Q: The target is the low molecular weight protein-tyrosine-phosphatase YwlE from Tissierellales: MLKNILFVCTGNTCRSPMADGLFENMIENNKDNYSNISHTSAGIYVFGGERPTDEAIKVMAEEGIDISQYRSKGLTEKMVEDADVVFVMTKNHKNYMRNSYPSASEKIFTLKEYAYGKEDDIIDPFGEGMEVYRKVKEDIKDALEEILQKMRG

The starting design is a 94-residue minibinder: MSREELIKKVVEAFKEVLKKHGLDNSDEIEVLSKEEAKPYGDDPAVFEEEDNALIVLPMDRLPGGDFWVAVRVPKKLAGKIAPDIIELLAEVLQ

Predicted starting complex, target first:
């Protein structure tokens, strides 16, 4: 079973904090089957510790999940090395990560690729309205549910 | 800072990293508008070609940033150059 999971998006203010929060909620609600799993999120392109966007905080609150205390952090080589798997959001993320961390190429996947076996993107909701954020949250949630089932075997 | 000064800082960071890696292609650094950058998307990206790779970095997450910067580099160097540029930008834009 995967023990250390890293979620990566560009700024670590929208998609990866939502993915990390949804993942935490799912494993906390199913502790008998998922224990001792470390997880975190980071961004490729982070200049300071920023809060998640207001929209990300709001749509996660609709799930009963509070991510308002998350602060963005920059991706480091050590994070990639320590992860058992790196989940990115888009094909562009995957290309960037495999070029930057070639020894880790075999553990870098888009969420939808790992979940469904077909490479597809989780779109960037930044600058969009709440409805786009909800759709992105549901896309992430659906993929994570599939991934968790695969982790059980 | 003004948009023009931000562009200059970002381009200078690109130049500095290119030179550090032994490249003299600073005149190939392109500043792209949002419309020009549409085919490349909204995320940092490395697009592989036969011998080269195109590095494209969005600046739209910065105050006053409404542009993208792109440069073509030898493919085998792109994985080192792109993170180096991002690291230098994080340092100089604080």
């Amino acid at each position: 079973m995967l023990k250390n999971i890293l979620f990566v998006c560009t700024g670590n203010t929208c998609r990866s904090p939502m993915a990390d929060g949804l993942f935490e909620n799912m494993i906390e609600n199913n502790k008998d089957n998922y224990s001792n799993i470390s997880h975190t999120s980071a961004g490729i392109y982070v200049f300071g510790g920023e809060r998640p966007t207001d929209e990300a905080i709001k749509v996660m609150a609709e799930e009963g999940i509070d991510i308002s205390q998350y602060r963005s952090k920059g991706l480091t080589e050590k994070m990639v090395e320590d992860a058992d798997v790196v989940f990115v959001m888009t094909k562009n993320h995957k290309n960037y990560m495999r070029n930057s961390y070639p020894s880790a190429s075999e553990k870098i996947f888009t969420l939808k690729e790992y979940a469904y076996g077909k490479e597809d993107d989780i779109i960037d909701p930044f600058g969009e309205g709440m409805e786009v954020y909800r759709k992105v949250k549901e896309d992430i949630k659906d993929a994570l549910e599939e991934i968790l089932q695969k982790m059980r075997g | 800072m003004s948009r023009e000064e931000l562009i200059k800082k970002v381009v200078e960071a690109f130049k500095e990293v290119l030179k550090k890696h032994g490249l003299d292609n600073s005149d190939e650094i392109e500043v792209l508008s949002k419309e020009e950058a549409k085919p490349y998307g909204d995320d940092p990206a490395v697009f592989e070609e036969e011998d080269n790779a195109l590095i494209v970095l969005p600046m739209d997450r910065l105050p006053g940033g409404d542009f993208w910067v792109a440069v073509r580099v030898p493919k085998k160097l792109a994985g080192k150059i792109a993170p180096d540029i991002i690291e230098l930008l994080a340092e100089v834009l604080q």

Where do they meet?

A: The binder's third helix and nearby loops cover a hydrophobic surface formed by target I44, Y45, F47 and Y96. Binder D43 and R61 form salt bridges with target R15 and D124, respectively, and the second strand lies against target N92 and N99. All structures and binding effects here are computed, not measured.

Q: What does I to L at position 86 do in the first round?

A: Binder I86, in the third helix, rests against target I44, Y45 and Y96. The modelled interface improves greatly, and this design becomes the parent. Leucine touches the same residues, while target Y45 trades binder P44 and P58 for L89. Lacking isoleucine's branch near the backbone, leucine probably fits this helical site better.

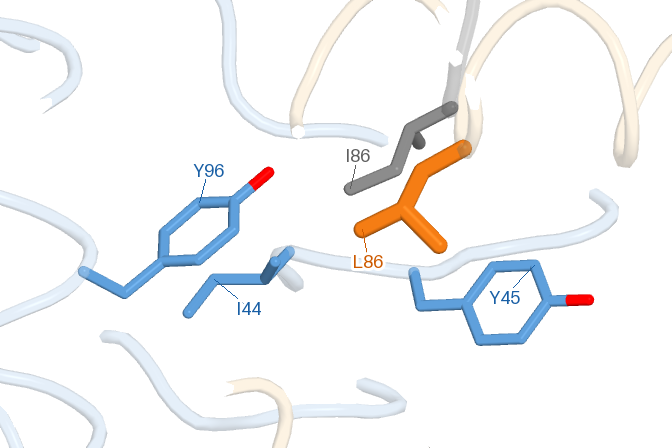
I to L at position 86, with the old side chain gray, the new one orange, and target I44, Y45 and Y96 blue. Here and below, any dashes link polar atoms that lie close in one sampled model; some don't hold up in repeat predictions, and the text doesn't count them.

Q: And L to F at position 93?

A: Binder L93, further along that helix, only grazes target F47. The replacement is predicted to be beneficial and is kept. Phenylalanine makes equally little contact, so the contacts do not explain the gain.

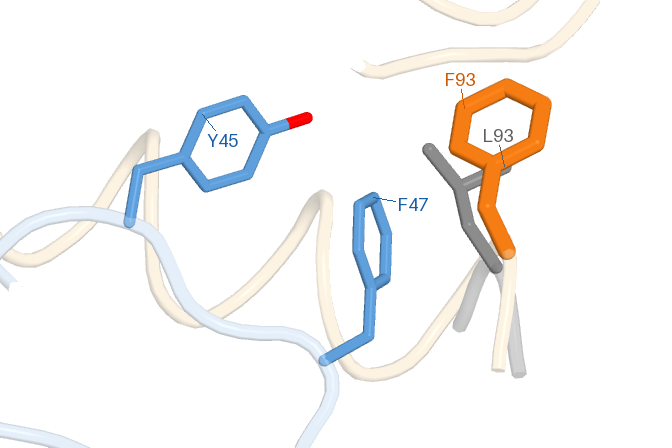
L to F at position 93, with target Y45 and F47.

Q: What about V to I at position 46?

A: Binder V46, in the second strand, lies against target Y96 and N99. Isoleucine is favored by the calculation and joins the parent. It has the same partners, and its extra carbon may fill the space better while preserving the branched shape that suits strands.

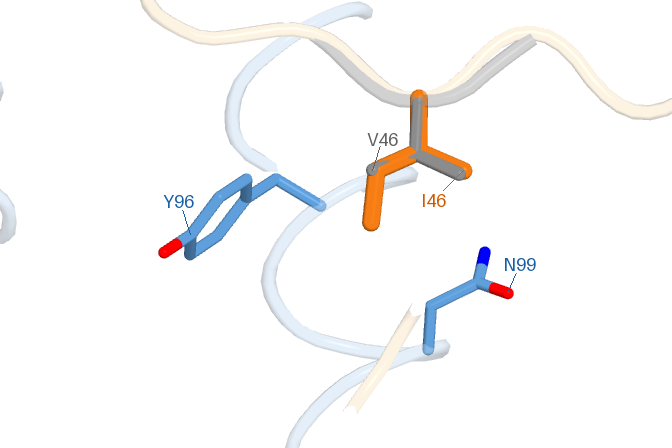
V to I at position 46, with target Y96 and N99.

Q: How do A to G at position 45 and D to H at position 60 fare together?

A: Binder A45, in the second strand, touches target N92, while loop residue D60 sits near the similarly charged target D124. The pair outperforms the parent in silico, and both are carried forward. H60 hydrogen-bonds to target D124 and contacts F126. G45 hardly reaches target N92, but binder D43 gains a backbone hydrogen bond to it. Relief of charge repulsion is a plausible reason, though neither replacement is tested alone.

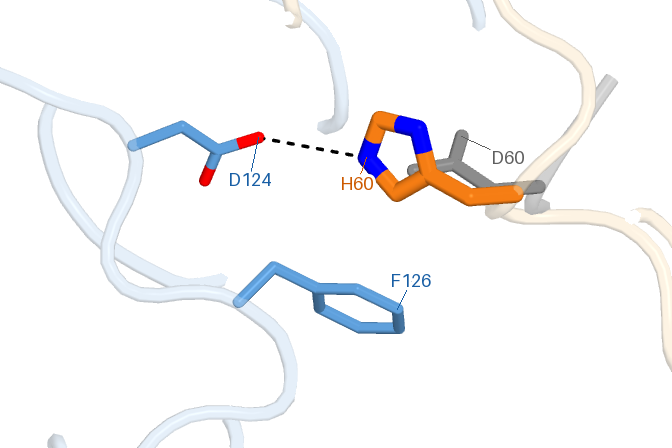
D to H at position 60, with target D124 and F126.

Q: What happens with L to F at position 62?

A: Binder L62, in a loop, leans on target F47. The variant is predicted to bind more weakly, so leucine stays. The ring touches both target F47 and Y45, while binder R61 loses Y45. The larger side chain may crowd its neighbors.

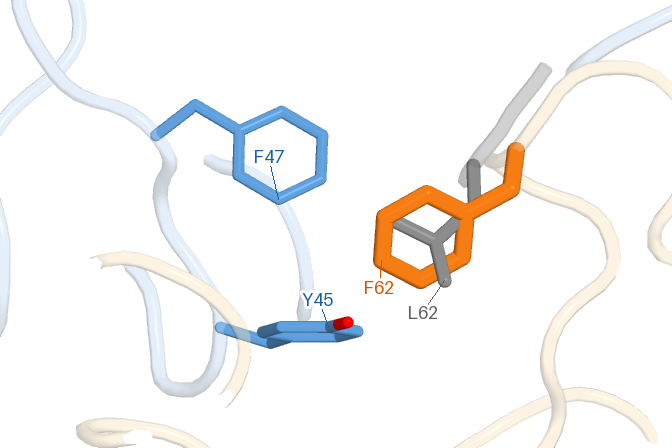
L to F at position 62, with target Y45 and F47.

Q: And G to D at position 79?

A: Binder G79, in the third helix, makes a backbone hydrogen bond to target S100. Aspartate is strongly disfavored by the calculation and is dropped. The binder cannot be placed reliably, so its contacts are unknown. Perhaps this close approach leaves no room for a charged side chain.

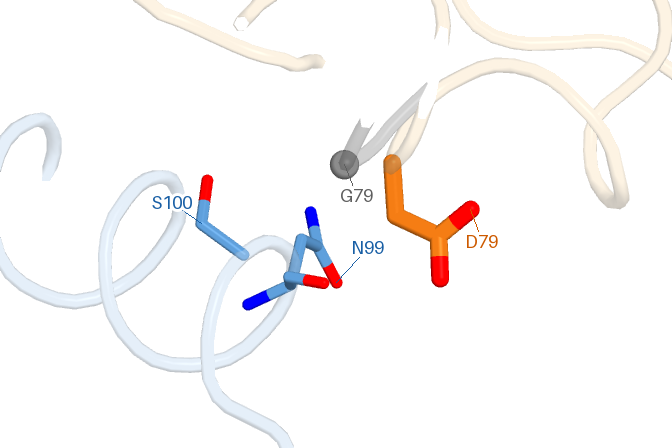
G to D at position 79, with target N99 and S100.

Q: What of R to Q at position 61 with L to K at position 89?

A: Binder loop residue R61 touches target T10, G11, Y45 and F126 and pairs with D124, though it also lies near the positive R15. Binder L89, in the third helix, contacts target Y45. The modelled interface deteriorates sharply, and the parent stands. Q61 retains only target F126, K89 finds no stable partner, and the binder's hydrogen bonds to target N99 and S100 disappear. Trading a hydrophobic contact for a charge may be costly, but this round cannot separate the replacements.

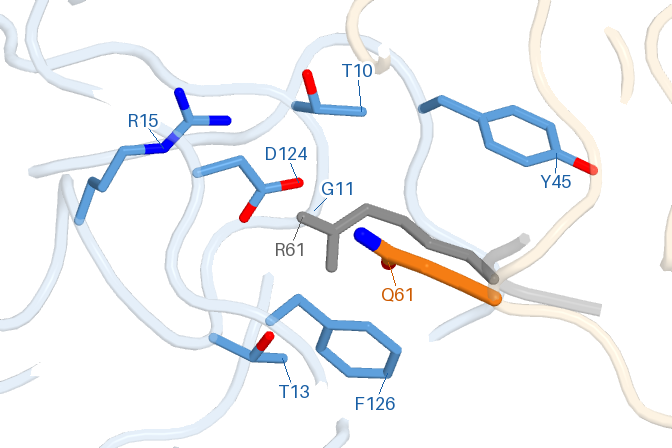
R to Q at position 61, with target T10, G11, T13, R15, Y45, D124 and F126.

Q: How about L to I at position 62?

A: The parent's loop leucine contacts target F47. The replacement is predicted to be neutral and is not adopted. Isoleucine keeps that contact, suggesting that an aliphatic side chain of this size suffices.

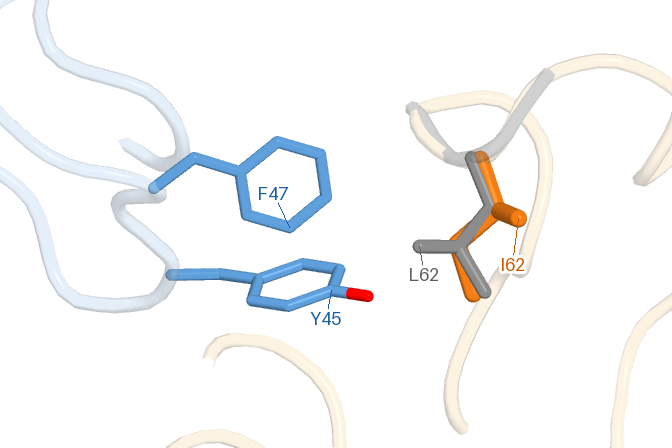
L to I at position 62, with target Y45 and F47.

Q: What does L to A at position 86 do?

A: In the current parent, this helical leucine touches target Y45 and Y96. Alanine underperforms in silico and is set aside. It reaches only Y45, which shifts from binder R61 and L89 to P44 and P58. A methyl group is probably too small to span both tyrosines.

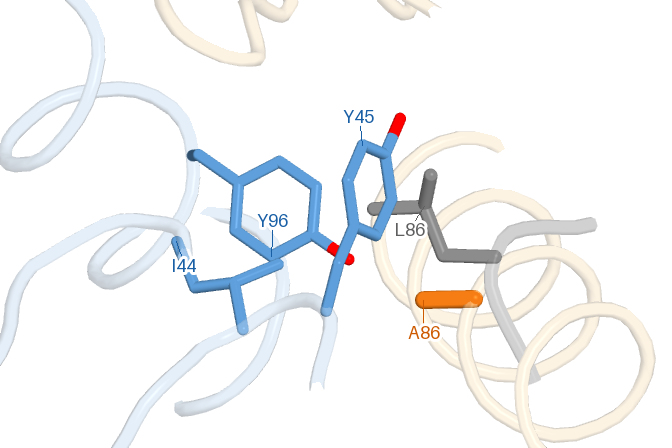
L to A at position 86, with target I44, Y45 and Y96.

Q: And R to Q at position 61 alone?

A: Binder R61 has its salt bridge to target D124 and its contacts with T10, G11, Y45 and F126. Predicted binding is about the same, and arginine stays. Glutamine lies against target Y45 and hydrogen-bonds to its backbone, which, along with removing a positive charge near target R15, may offset the lost bridge. The seventh round's loss therefore points to binder K89, alone or in combination with Q61.

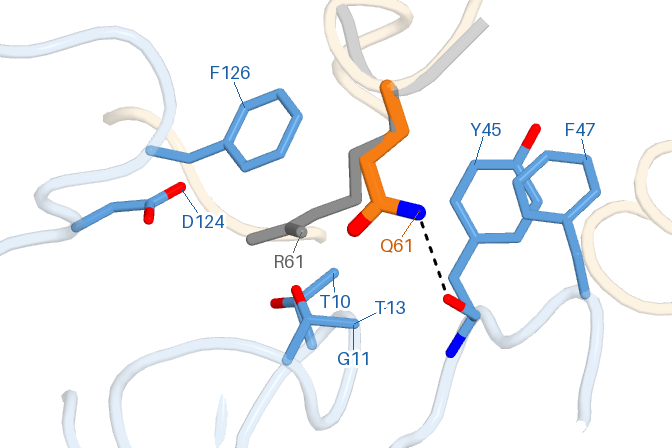
R to Q at position 61, with target T10, G11, T13, Y45, F47, D124 and F126.

Q: What about D to Y at position 43 with F to Y at position 93?

A: Binder loop residue D43 hydrogen-bonds to target T10, T90 and H93, forms a salt bridge with R15 and has a backbone hydrogen bond to N92. Binder F93, in the third helix, just brushes target F47. The pair is predicted to be highly deleterious and is discarded. No trustworthy arrangement of the complex emerges. Losing the aspartate's polar network is the likeliest cause, although neither replacement is isolated.

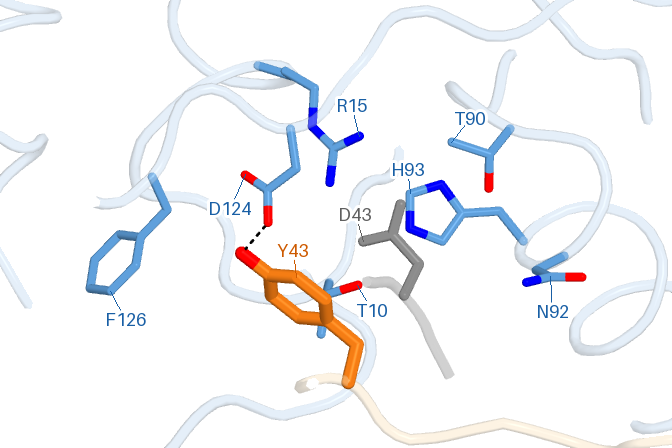
D to Y at position 43, with target T10, R15, T90, N92, H93, D124 and F126.

Q: How does Y to D at position 40 fare?

A: Binder Y40, in the second helix, makes a backbone hydrogen bond to target N92. The variant is predicted to bind far more weakly, so tyrosine remains. That bond survives and binder F47 gains contact with target N92, leaving the loss unexplained by the contacts.

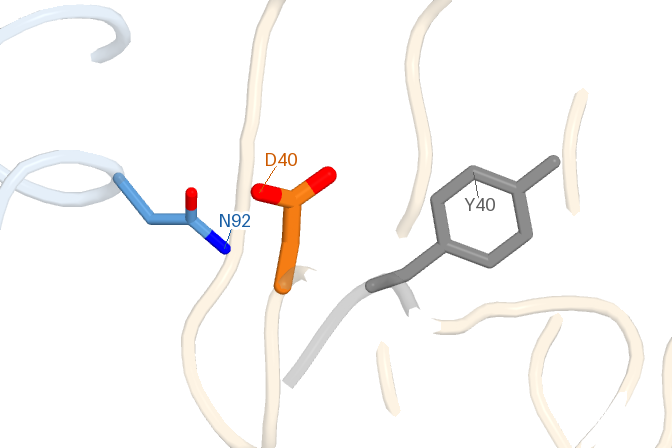
Y to D at position 40, with target N92.

Q: And L to I at position 86?

A: Binder L86 sits against target Y45 and Y96. Restoring the starting residue is heavily disfavored by the calculation, and leucine is retained. Isoleucine touches both tyrosines and adds target I44, so more contact need not help. As in the first round, its branching probably suits the helix poorly.

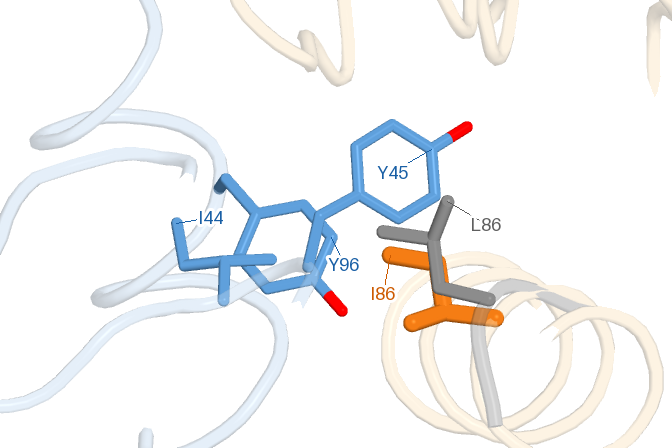
L to I at position 86, with target I44, Y45 and Y96.

Q: What happens with A to M at position 82?

A: Binder A82, in the third helix, touches target Y96. The modelled interface deteriorates, and the parent is unchanged. Methionine still meets Y96, but binder P44 loses that residue and binder R61 loses target Y45. The added bulk may push the surfaces apart.

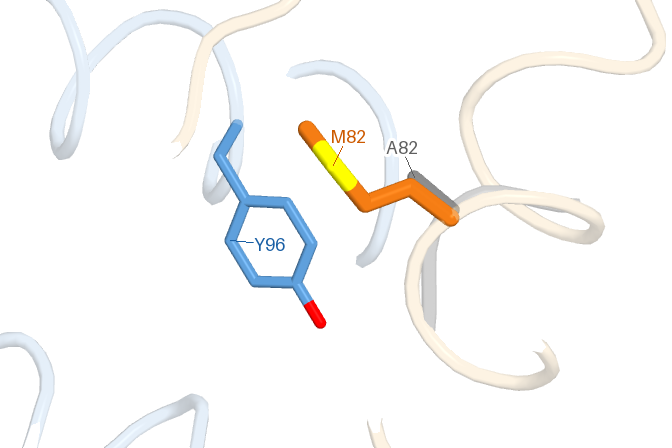
A to M at position 82, with target Y96.

Q: What of R to D at position 61?

A: Binder R61 reaches from its loop to target T10, G11, Y45, F126 and D124. Aspartate underperforms by a wide margin in silico and is not kept. It touches only F126, and binder H60 loses both target D124 and F126. Since neutral glutamine is tolerated, repulsion from D124 is a likelier cause than the missing salt bridge.

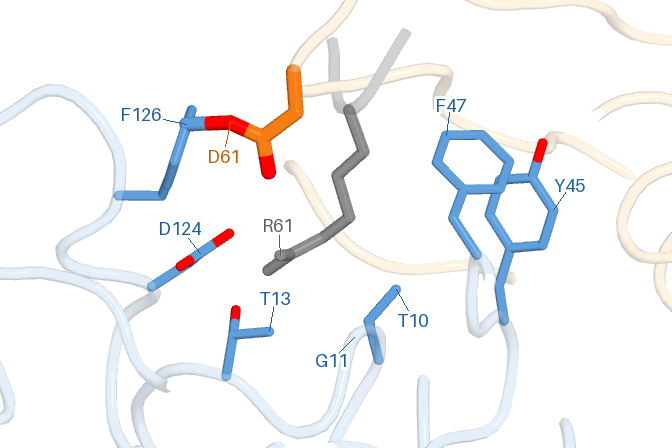
R to D at position 61, with target T10, G11, T13, Y45, F47, D124 and F126.

Q: Which design comes out best overall?

A: The parent from the fourth round, which carries A to G at position 45, V to I at position 46, D to H at position 60, I to L at position 86 and L to F at position 93. It is predicted to bind far more tightly than the start, with a confidently modelled interface.

Its sequence is: MSREELIKKVVEAFKEVLKKHGLDNSDEIEVLSKEEAKPYGDDPGIFEEEDNALIVLPMHRLPGGDFWVAVRVPKKLAGKIAPDILELLAEVFQ

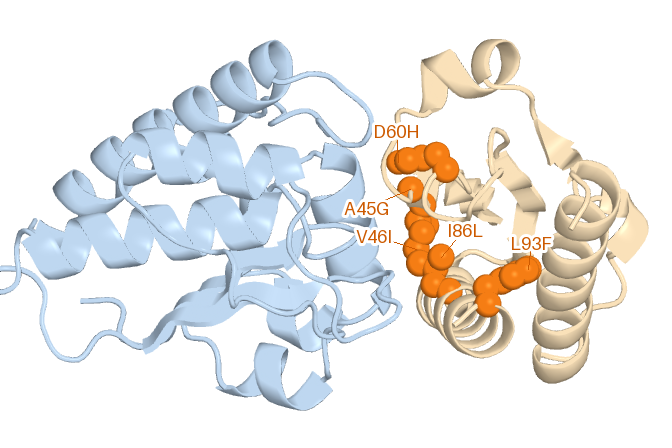
The final complex, with the target pale blue, the binder pale orange and the side chains that differ from the start as orange spheres.

Q: So what does this target want from a binder?

A: The predictions favor well-fitted hydrophobic side chains against target Y45 and Y96: leucine at binder position 86 and probably 89, isoleucine at 46 and a small alanine at 82. Against target F47, leucine or isoleucine serves at 62. On the polar side, they favor designs with binder D43 facing target R15 and H60 facing target D124, alongside binder G45, though that evidence comes from paired replacements. Position 61 accepts arginine or glutamine. Binder G79 is worth keeping, as are Y40 and F93, whose advantage the contacts do not explain.

The calculations argue against aspartate at binder positions 40, 61 and 79, added bulk at 62 and 82, isoleucine or alanine at 86, and probably lysine at 89 and tyrosine at 43.